Interviewer: The target is a Dabb family protein from Aeromonas simiae: MIRQILLIEFAPATQSAEVAALRSAFLALPRQVPGVLSVECGIGDRPQEQGFSHSVLLTFADEAARLRCLNHPDRLALEAQLSRCTSRLAVFDYTLYPDDRVGTEQGG

The starting nanobody, numbered sequentially, is: DVQLVESGGGLVQPGGSLRLSCAASESDLYLYDMAWYRQGPGEQRELVAVISSRGGTDYADSVKGRFTISRDNAKNMVYLLMSNLRPEDTAVYYCNRPFFTPWGQGTQVTVSS

Here is the predicted structure of the unmutated complex.
């Protein structure tokens, strides 16, 4: 599985309707792009300390799914809108290997 | 700041070929996904090909089988080999990293008889 983390600082002039539209567009990706397994959108609890107020966490089945997402028209439109609304954006991709996580399983 | 310079465009007849080049000012291009985009007259910019930092590729359906994206990390270059060109491939072509805001000037490809 592949994870992508976005940390977002919106430009001061960004309207709440624009933020809501971006959130909706990100949350729609699993239905639009085969192999996007999940999308989570977060609002930071203490944004003033880190300069980022919002996050997006995407999970892809594999590298092919991640590239398919990058190449998808709906993702390209979302990236263009995001670039117009942000003063700072950090993007961090990584492969999640089985040994990179410990979790609680049902019955475990 | 990264500067990306596209070149290799021109006028070509239908069925012809062109190779576009993308040069980056930074020597660490190999760390990034890179993509070719195009924008036709009166159209929105669209992605045509992407190549991952690990060498995986993907293509828009409209160019699949005709275009090949490649990279030469030693030369800090990305290429787009376009074959069997059609009039609808006429556009300004840009290379960029996904999420990267600055765009270059692009290189014009014109396919006409």
């Amino acid at each position: 599985m592949i994870r992508q983390i976005l940390l977002i600082e919106f430009a001061p002039a960004t309207q709440s309707a624009e933020v809501a539209a971006l959130r909706s567009a990100f949350l729609a990706l699993p239905r639009q792009v085969p192999g996007v397994l999940s999308v989570e959108c977060g609002i930071g609890d203490r944004p003033q300390e880190q300069g980022f107020s919002h996050s997006v966490l995407l999970t892809f089945a594999d590298e092919a799914a991640r590239l398919r997402c990058l190449n998808h028209p709906d993702r390209l439109a979302l990236e263009a809108q995001l670039s117009r609304c942000t003063s700072r954006l950090a993007v961090f991709d990584y492969t999640l290997y089985p040994d990179d996580r410990v979790g609680t399983e049902q019955g475990g | 700041d990264v500067q990306l310079v596209e070149s290799g465009g021109g006028l070509v007849q239908p069925g012809g070929s062109l190779r576009l080049s993308c040069a980056a000012s930074e020597s660490d291009l190999y760390l990034y996904d890179m993509a070719w985009y195009r924008q036709g007259p009166g159209e929105q910019r669209e992605l045509v090909a992407v190549i991952s930092s690990r060498g995986g590729t993907d293509y828009a359906d409209s160019v699949k089988g005709r275009f090949t994206i490649s990279r030469d990390n030693a030369k800090n270059m990305v290429y787009l080999l376009m074959s069997n060109l059609r009039p609808e491939d006429t556009a300004v072509y840009y290379c960029n990293r996904p999420f990267f805001t600055p765009w270059g000037q692009g290189t014009q490809v014109t396919v006409s008889s």

Designer: All structures and binding changes here are computed, not measured.

Interviewer: The binder's Val50 and Pro98 rest against target Leu67 and Leu70, respectively. Would you expect Val50Phe with Pro98Trp to loosen its hold?

Designer: Yes, the predicted hold is far looser, with no reliable pose. Two large rings may crowd the target helix.

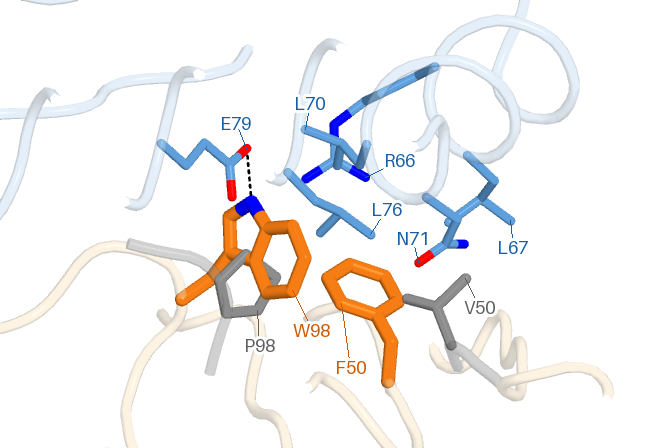
Val50Phe and Pro98Trp near target Leu67 and Leu70, with old side chains gray, new ones orange and target residues blue. The close-ups each come from a single predicted structure, whose polar contacts are dashed; the discussion ignores those that don't recur across predictions.

Interviewer: Back on the starting binder, Arg54 forms a salt bridge with target Glu63 and lies near the like-charged Arg66, while Thr57 grazes Leu67. With Arg54Tyr and Thr57Phe, is the complex more or less stable?

Designer: Less stable in the prediction, and its arrangement is uncertain. Losing the salt bridge could contribute, as could the bulk at 57.

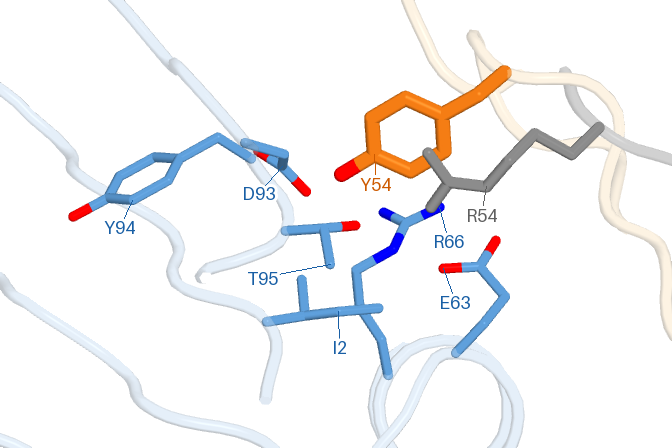
Arg54Tyr near target Glu63 and Arg66.

Interviewer: Binder Gly56 brushes target Leu67, and Phe99 sits among Leu6, Arg75, Glu79, Leu82, Leu89 and Val91. Do Gly56Asp and Phe99Trp tend to improve or spoil binding?

Designer: They greatly improve predicted binding, making this the best design so far. Trp99 keeps those neighbors, reaches target Phe26 and adds a backbone hydrogen bond with Glu79. Asp56 lies against target Glu63 despite their like charges. The larger ring plausibly fills a mostly hydrophobic pocket better, though the two replacements aren't separated.

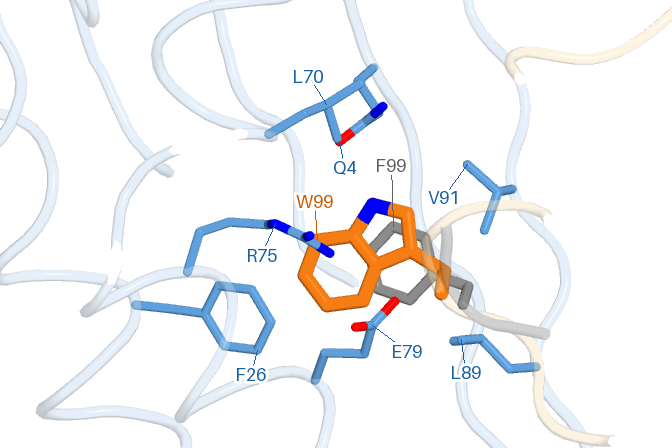
Phe99Trp among target Phe26, Arg75, Glu79, Leu89 and Val91.

Interviewer: Besides that Asp56 contact, binder Asp58 touches target Leu67 and Arg68 and hydrogen-bonds to Asn71. Is the Asp56Asn, Asp58Asn variant predicted to bind more strongly?

Designer: No, it appears comparable, so both aspartates stay. The amides keep the same contacts and remove the charge clash with Glu63. Shape and hydrogen bonding may matter more than charge here, or two effects may cancel.

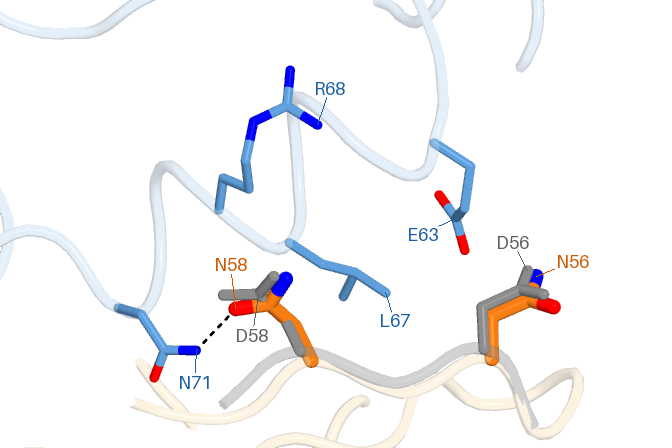
Asp56Asn and Asp58Asn beside target Glu63, Leu67, Arg68 and Asn71.

Interviewer: Binder Val50 meets target Leu67, and Ser52 skims Glu63, Arg66 and Leu67. What's the verdict on Val50Thr with Ser52Gln?

Designer: Unfavorable, with much weaker predicted binding and no dependable pose. Threonine brings a hydroxyl to a greasy contact, and glutamine may be too long for 52.

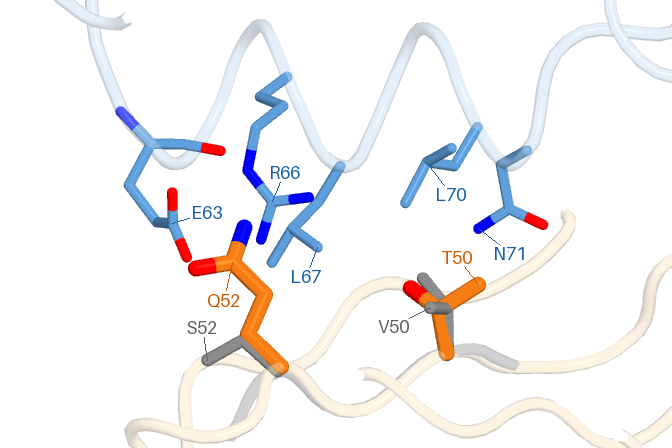
Val50Thr and Ser52Gln overlaid on the earlier pose, near target Glu63, Arg66 and Leu67.

Interviewer: Binder Met34 has no lasting target contact, and Tyr59 just reaches target Asn71. Would you expect Met34Ile with Tyr59Leu to loosen the hold?

Designer: No, the modelled hold tightens, and this becomes the best design so far. Neither position gains contacts, so the effect may be indirect. Binder Leu47 now meets target His72 and Val50 adds Leu70 and Asn71, while Trp99 loses Leu89.

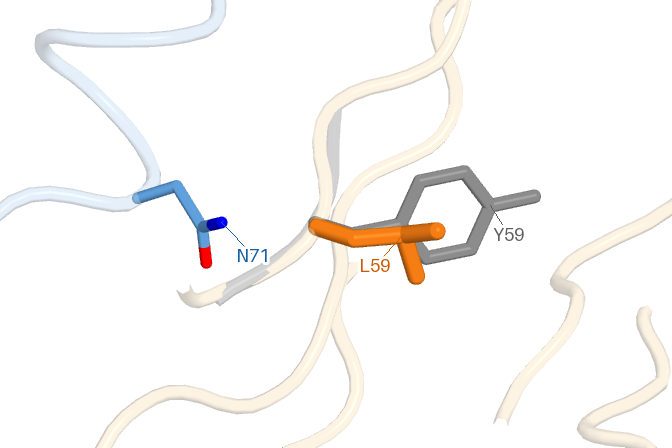
Tyr59Leu beside target Asn71.

Interviewer: So binder Val50 lies against target Leu67, Leu70 and Asn71, which Leu59 also grazes. Is the complex more or less stable with Val50Lys and Leu59Pro?

Designer: Far less stable, by prediction, with no clear placement. Lysine would put a charge among leucines, and proline could distort the binder's strand.

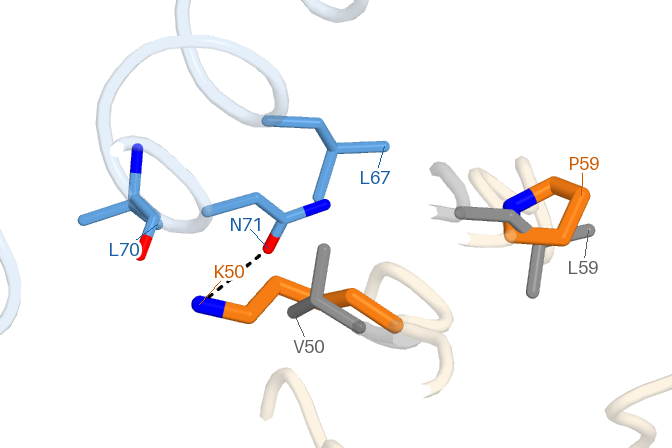
Val50Lys and Leu59Pro near target Leu67, Leu70 and Asn71.

Interviewer: Binder Asp33 makes a salt bridge with target Arg66, touches Leu70 and sits near the like-charged Asp93. Binder Phe100 rests on target Leu89 and Val91. Do Asp33Asn and Phe100Tyr help or hurt?

Designer: They hurt predicted binding badly and leave the pose unresolved. Asparagine cannot keep the salt bridge, and tyrosine's hydroxyl may suit the hydrophobic strand poorly.

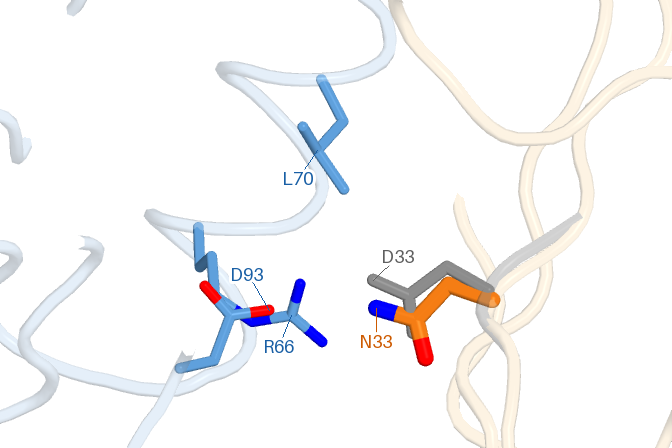
Asp33Asn overlaid on the earlier pose, near target Arg66, Leu70 and Asp93.

Interviewer: Take Asp33Asn again, at the Arg66 contact, now with Ser52Ile, where the binder's serine touches target Leu67. Is stronger binding predicted?

Designer: No, it appears far weaker, without a trustworthy pose. The recurring replacement points to the lost charge at 33, but isoleucine could also crowd the helix.

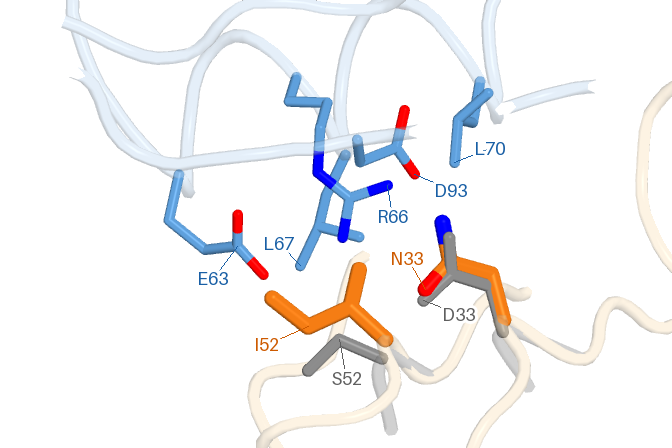
Asp33Asn and Ser52Ile overlaid on the earlier pose, near target Arg66 and Leu67.

Interviewer: Binder Arg97 only brushes target Glu79, as Thr101 does Ser83. What's the verdict on Arg97Thr with Thr101Ile?

Designer: Strongly unfavorable in the prediction, and no pose is convincing. Such faint contacts don't explain it. These residues may support the CDR3 loop that presents Trp99.

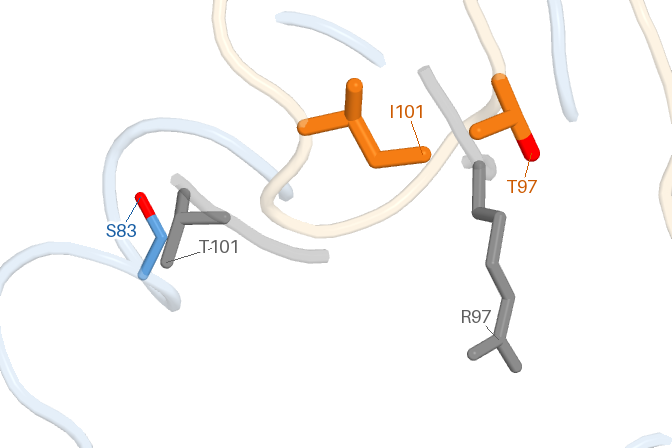
Arg97Thr and Thr101Ile, with target Ser83.

Interviewer: In the best design so far, Asp33 pairs with target Arg66, while Trp99 hydrogen-bonds to Gln4 and also reaches Leu78 in its pocket. Would Asp33Tyr with Trp99Tyr loosen the hold?

Designer: Yes, the computed hold loosens sharply, and the binder's position is unclear. The salt bridge is no longer possible, and a smaller ring probably fills the pocket less well.

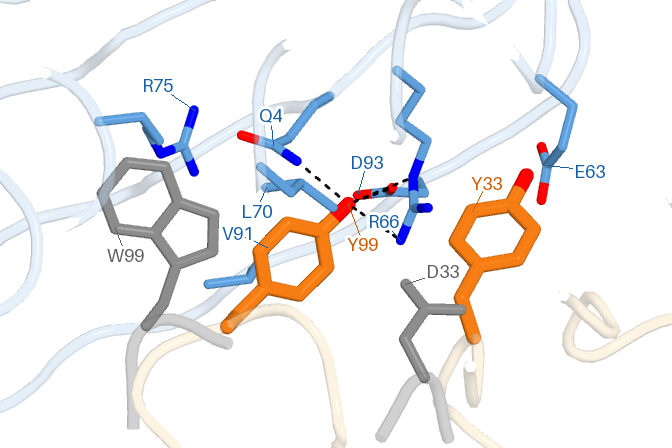
Asp33Tyr and Trp99Tyr near target Gln4, Arg66, Arg75 and Val91.

Interviewer: What about Asp33Pro with Phe100Tyr, again changing the residues that face target Arg66 and the Leu89 and Val91 patch? More or less stable?

Designer: Much less stable, as modelled, with no settled pose. Proline removes the charge and constrains the backbone. Every replacement at 33 so far drops the acid, a plausible common cause, though none comes alone.

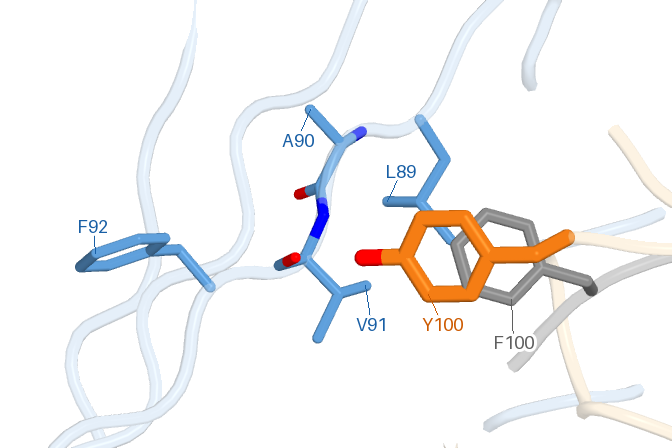
Phe100Tyr overlaid on the earlier pose, beside target Leu89 and Val91.

Interviewer: Binder Leu59 skims target Asn71, and Pro98 sits against Leu70. Do Leu59Asn and Pro98Lys improve or spoil binding?

Designer: They spoil predicted binding severely, and no reliable arrangement emerges. Lysine gives up proline's compact, rigid shape and may bring positive charge near target Arg75. The share of Asn59 is unknown.

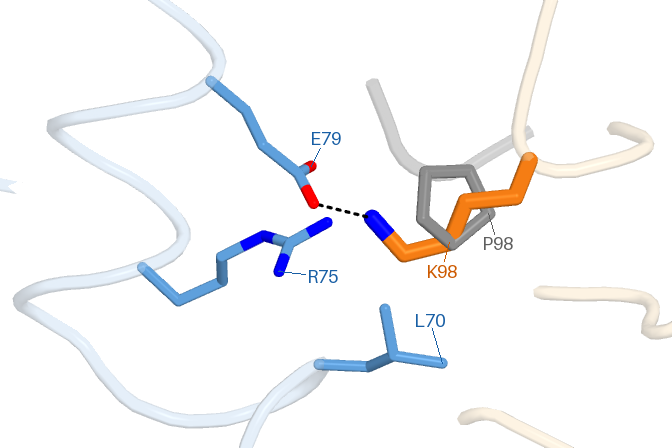
Pro98Lys near target Leu70, Arg75 and Glu79.

Interviewer: Binder Asp58 hydrogen-bonds to target Asn71 and touches Leu67 and Arg68, while Trp99 occupies the pocket beside Gln4. Is Asp58Ser with Trp99Phe predicted to bind more strongly?

Designer: No, it appears far weaker, with an uncertain pose. Phenylalanine lacks the ring NH to offer Gln4, and serine may be too short for contacts that aspartate and asparagine both make.

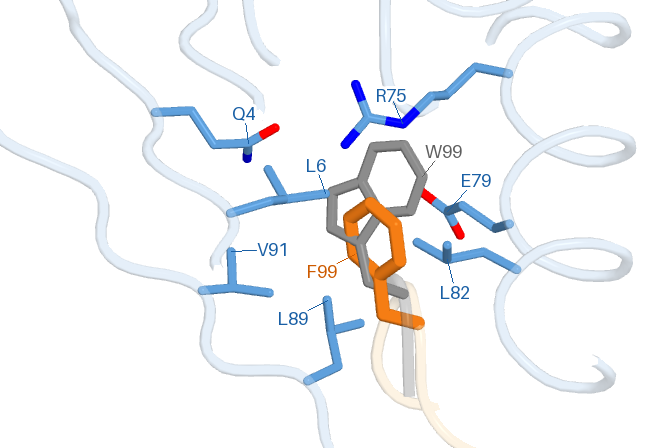
Trp99Phe among target Gln4, Leu6, Arg75, Leu82 and Val91.

Interviewer: Binder Ser52 touches target Leu67, while Ser53 has no consistent partner. What's the verdict on Ser52Gly with Ser53Thr?

Designer: Favorable: predicted binding improves, giving a new best design so far. Gly52 only grazes target Glu63, Arg66 and Leu67, and Thr53 still has no steady contact. However, binder Tyr37 gains a hydrogen bond to target Glu79. Less bulk at 52 may let the binder settle better, which would fit the results with glutamine and isoleucine.

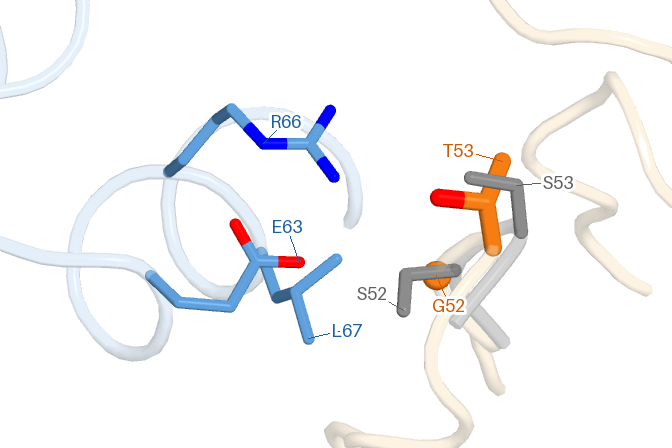
Ser52Gly and Ser53Thr near target Glu63, Arg66 and Leu67.

Interviewer: Binder Pro98 still meets target Leu70, and Trp99 still fills its pocket. Would you expect Pro98Ala with Trp99Leu to loosen the hold?

Designer: Yes, the predicted hold is far looser, and the binder shifts. Ala98 merely skims target Leu70, Asn71 and Leu76, and Leu99 has no steady contact. Binder Asp58 gains a salt bridge with target Arg68, but Tyr37 loses its bond to Glu79. The loop seems to lose its anchor.

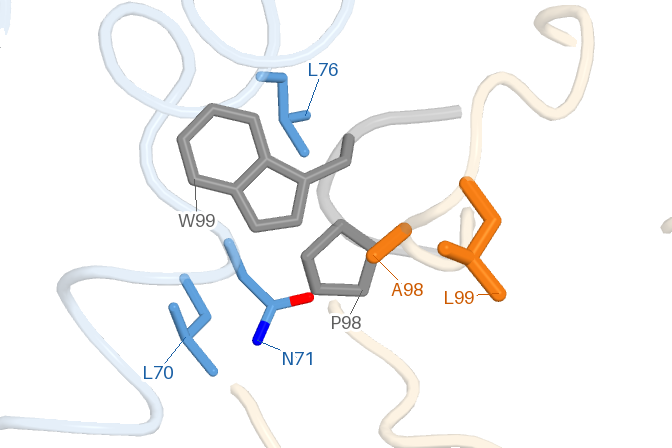
Pro98Ala and Trp99Leu near target Leu70, Asn71 and Leu76, with the old binder overlaid on the new pose.

Interviewer: Which design is best overall?

Designer: The one carrying Met34Ile, Ser52Gly, Ser53Thr, Gly56Asp, Tyr59Leu and Phe99Trp. It is predicted to bind far better than the starting nanobody, with a confidently modelled interface.

Its sequence is: DVQLVESGGGLVQPGGSLRLSCAASESDLYLYDIAWYRQGPGEQRELVAVIGTRGDTDLADSVKGRFTISRDNAKNMVYLLMSNLRPEDTAVYYCNRPWFTPWGQGTQVTVSS

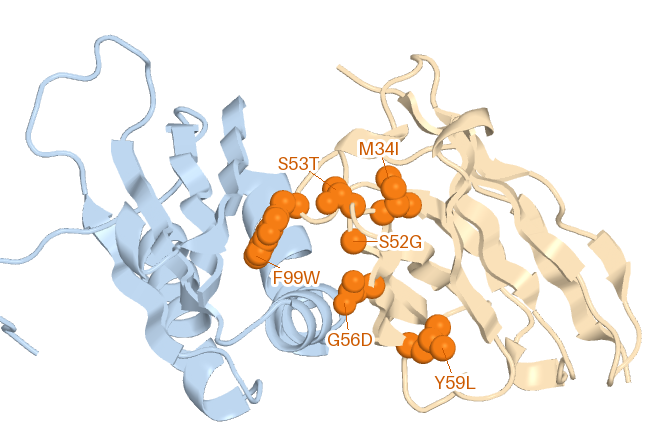
The final complex, with the target pale blue, the binder pale orange and side chains that differ from the start as orange spheres.

Interviewer: What does this target want from a binder?

Designer: The predictions favor tryptophan at binder position 99, filling the pocket around target Leu6, Phe26, Leu82 and Val91 and hydrogen-bonding to Gln4, with Phe100 alongside. They favor an acid at 33 for target Arg66, and aspartate or asparagine at 58 for Asn71. Compact, nonpolar Val50 and Pro98 suit target Leu70, while framework Tyr37 and Leu47 cover Leu76. Position 52 seems best kept tiny.

They disfavor bulk or polarity at 50 and 98, smaller residues at 99, loss of the charge at 33, and disturbing the loop at Arg97 and Thr101. Because the replacements come in pairs, each preference remains an inference.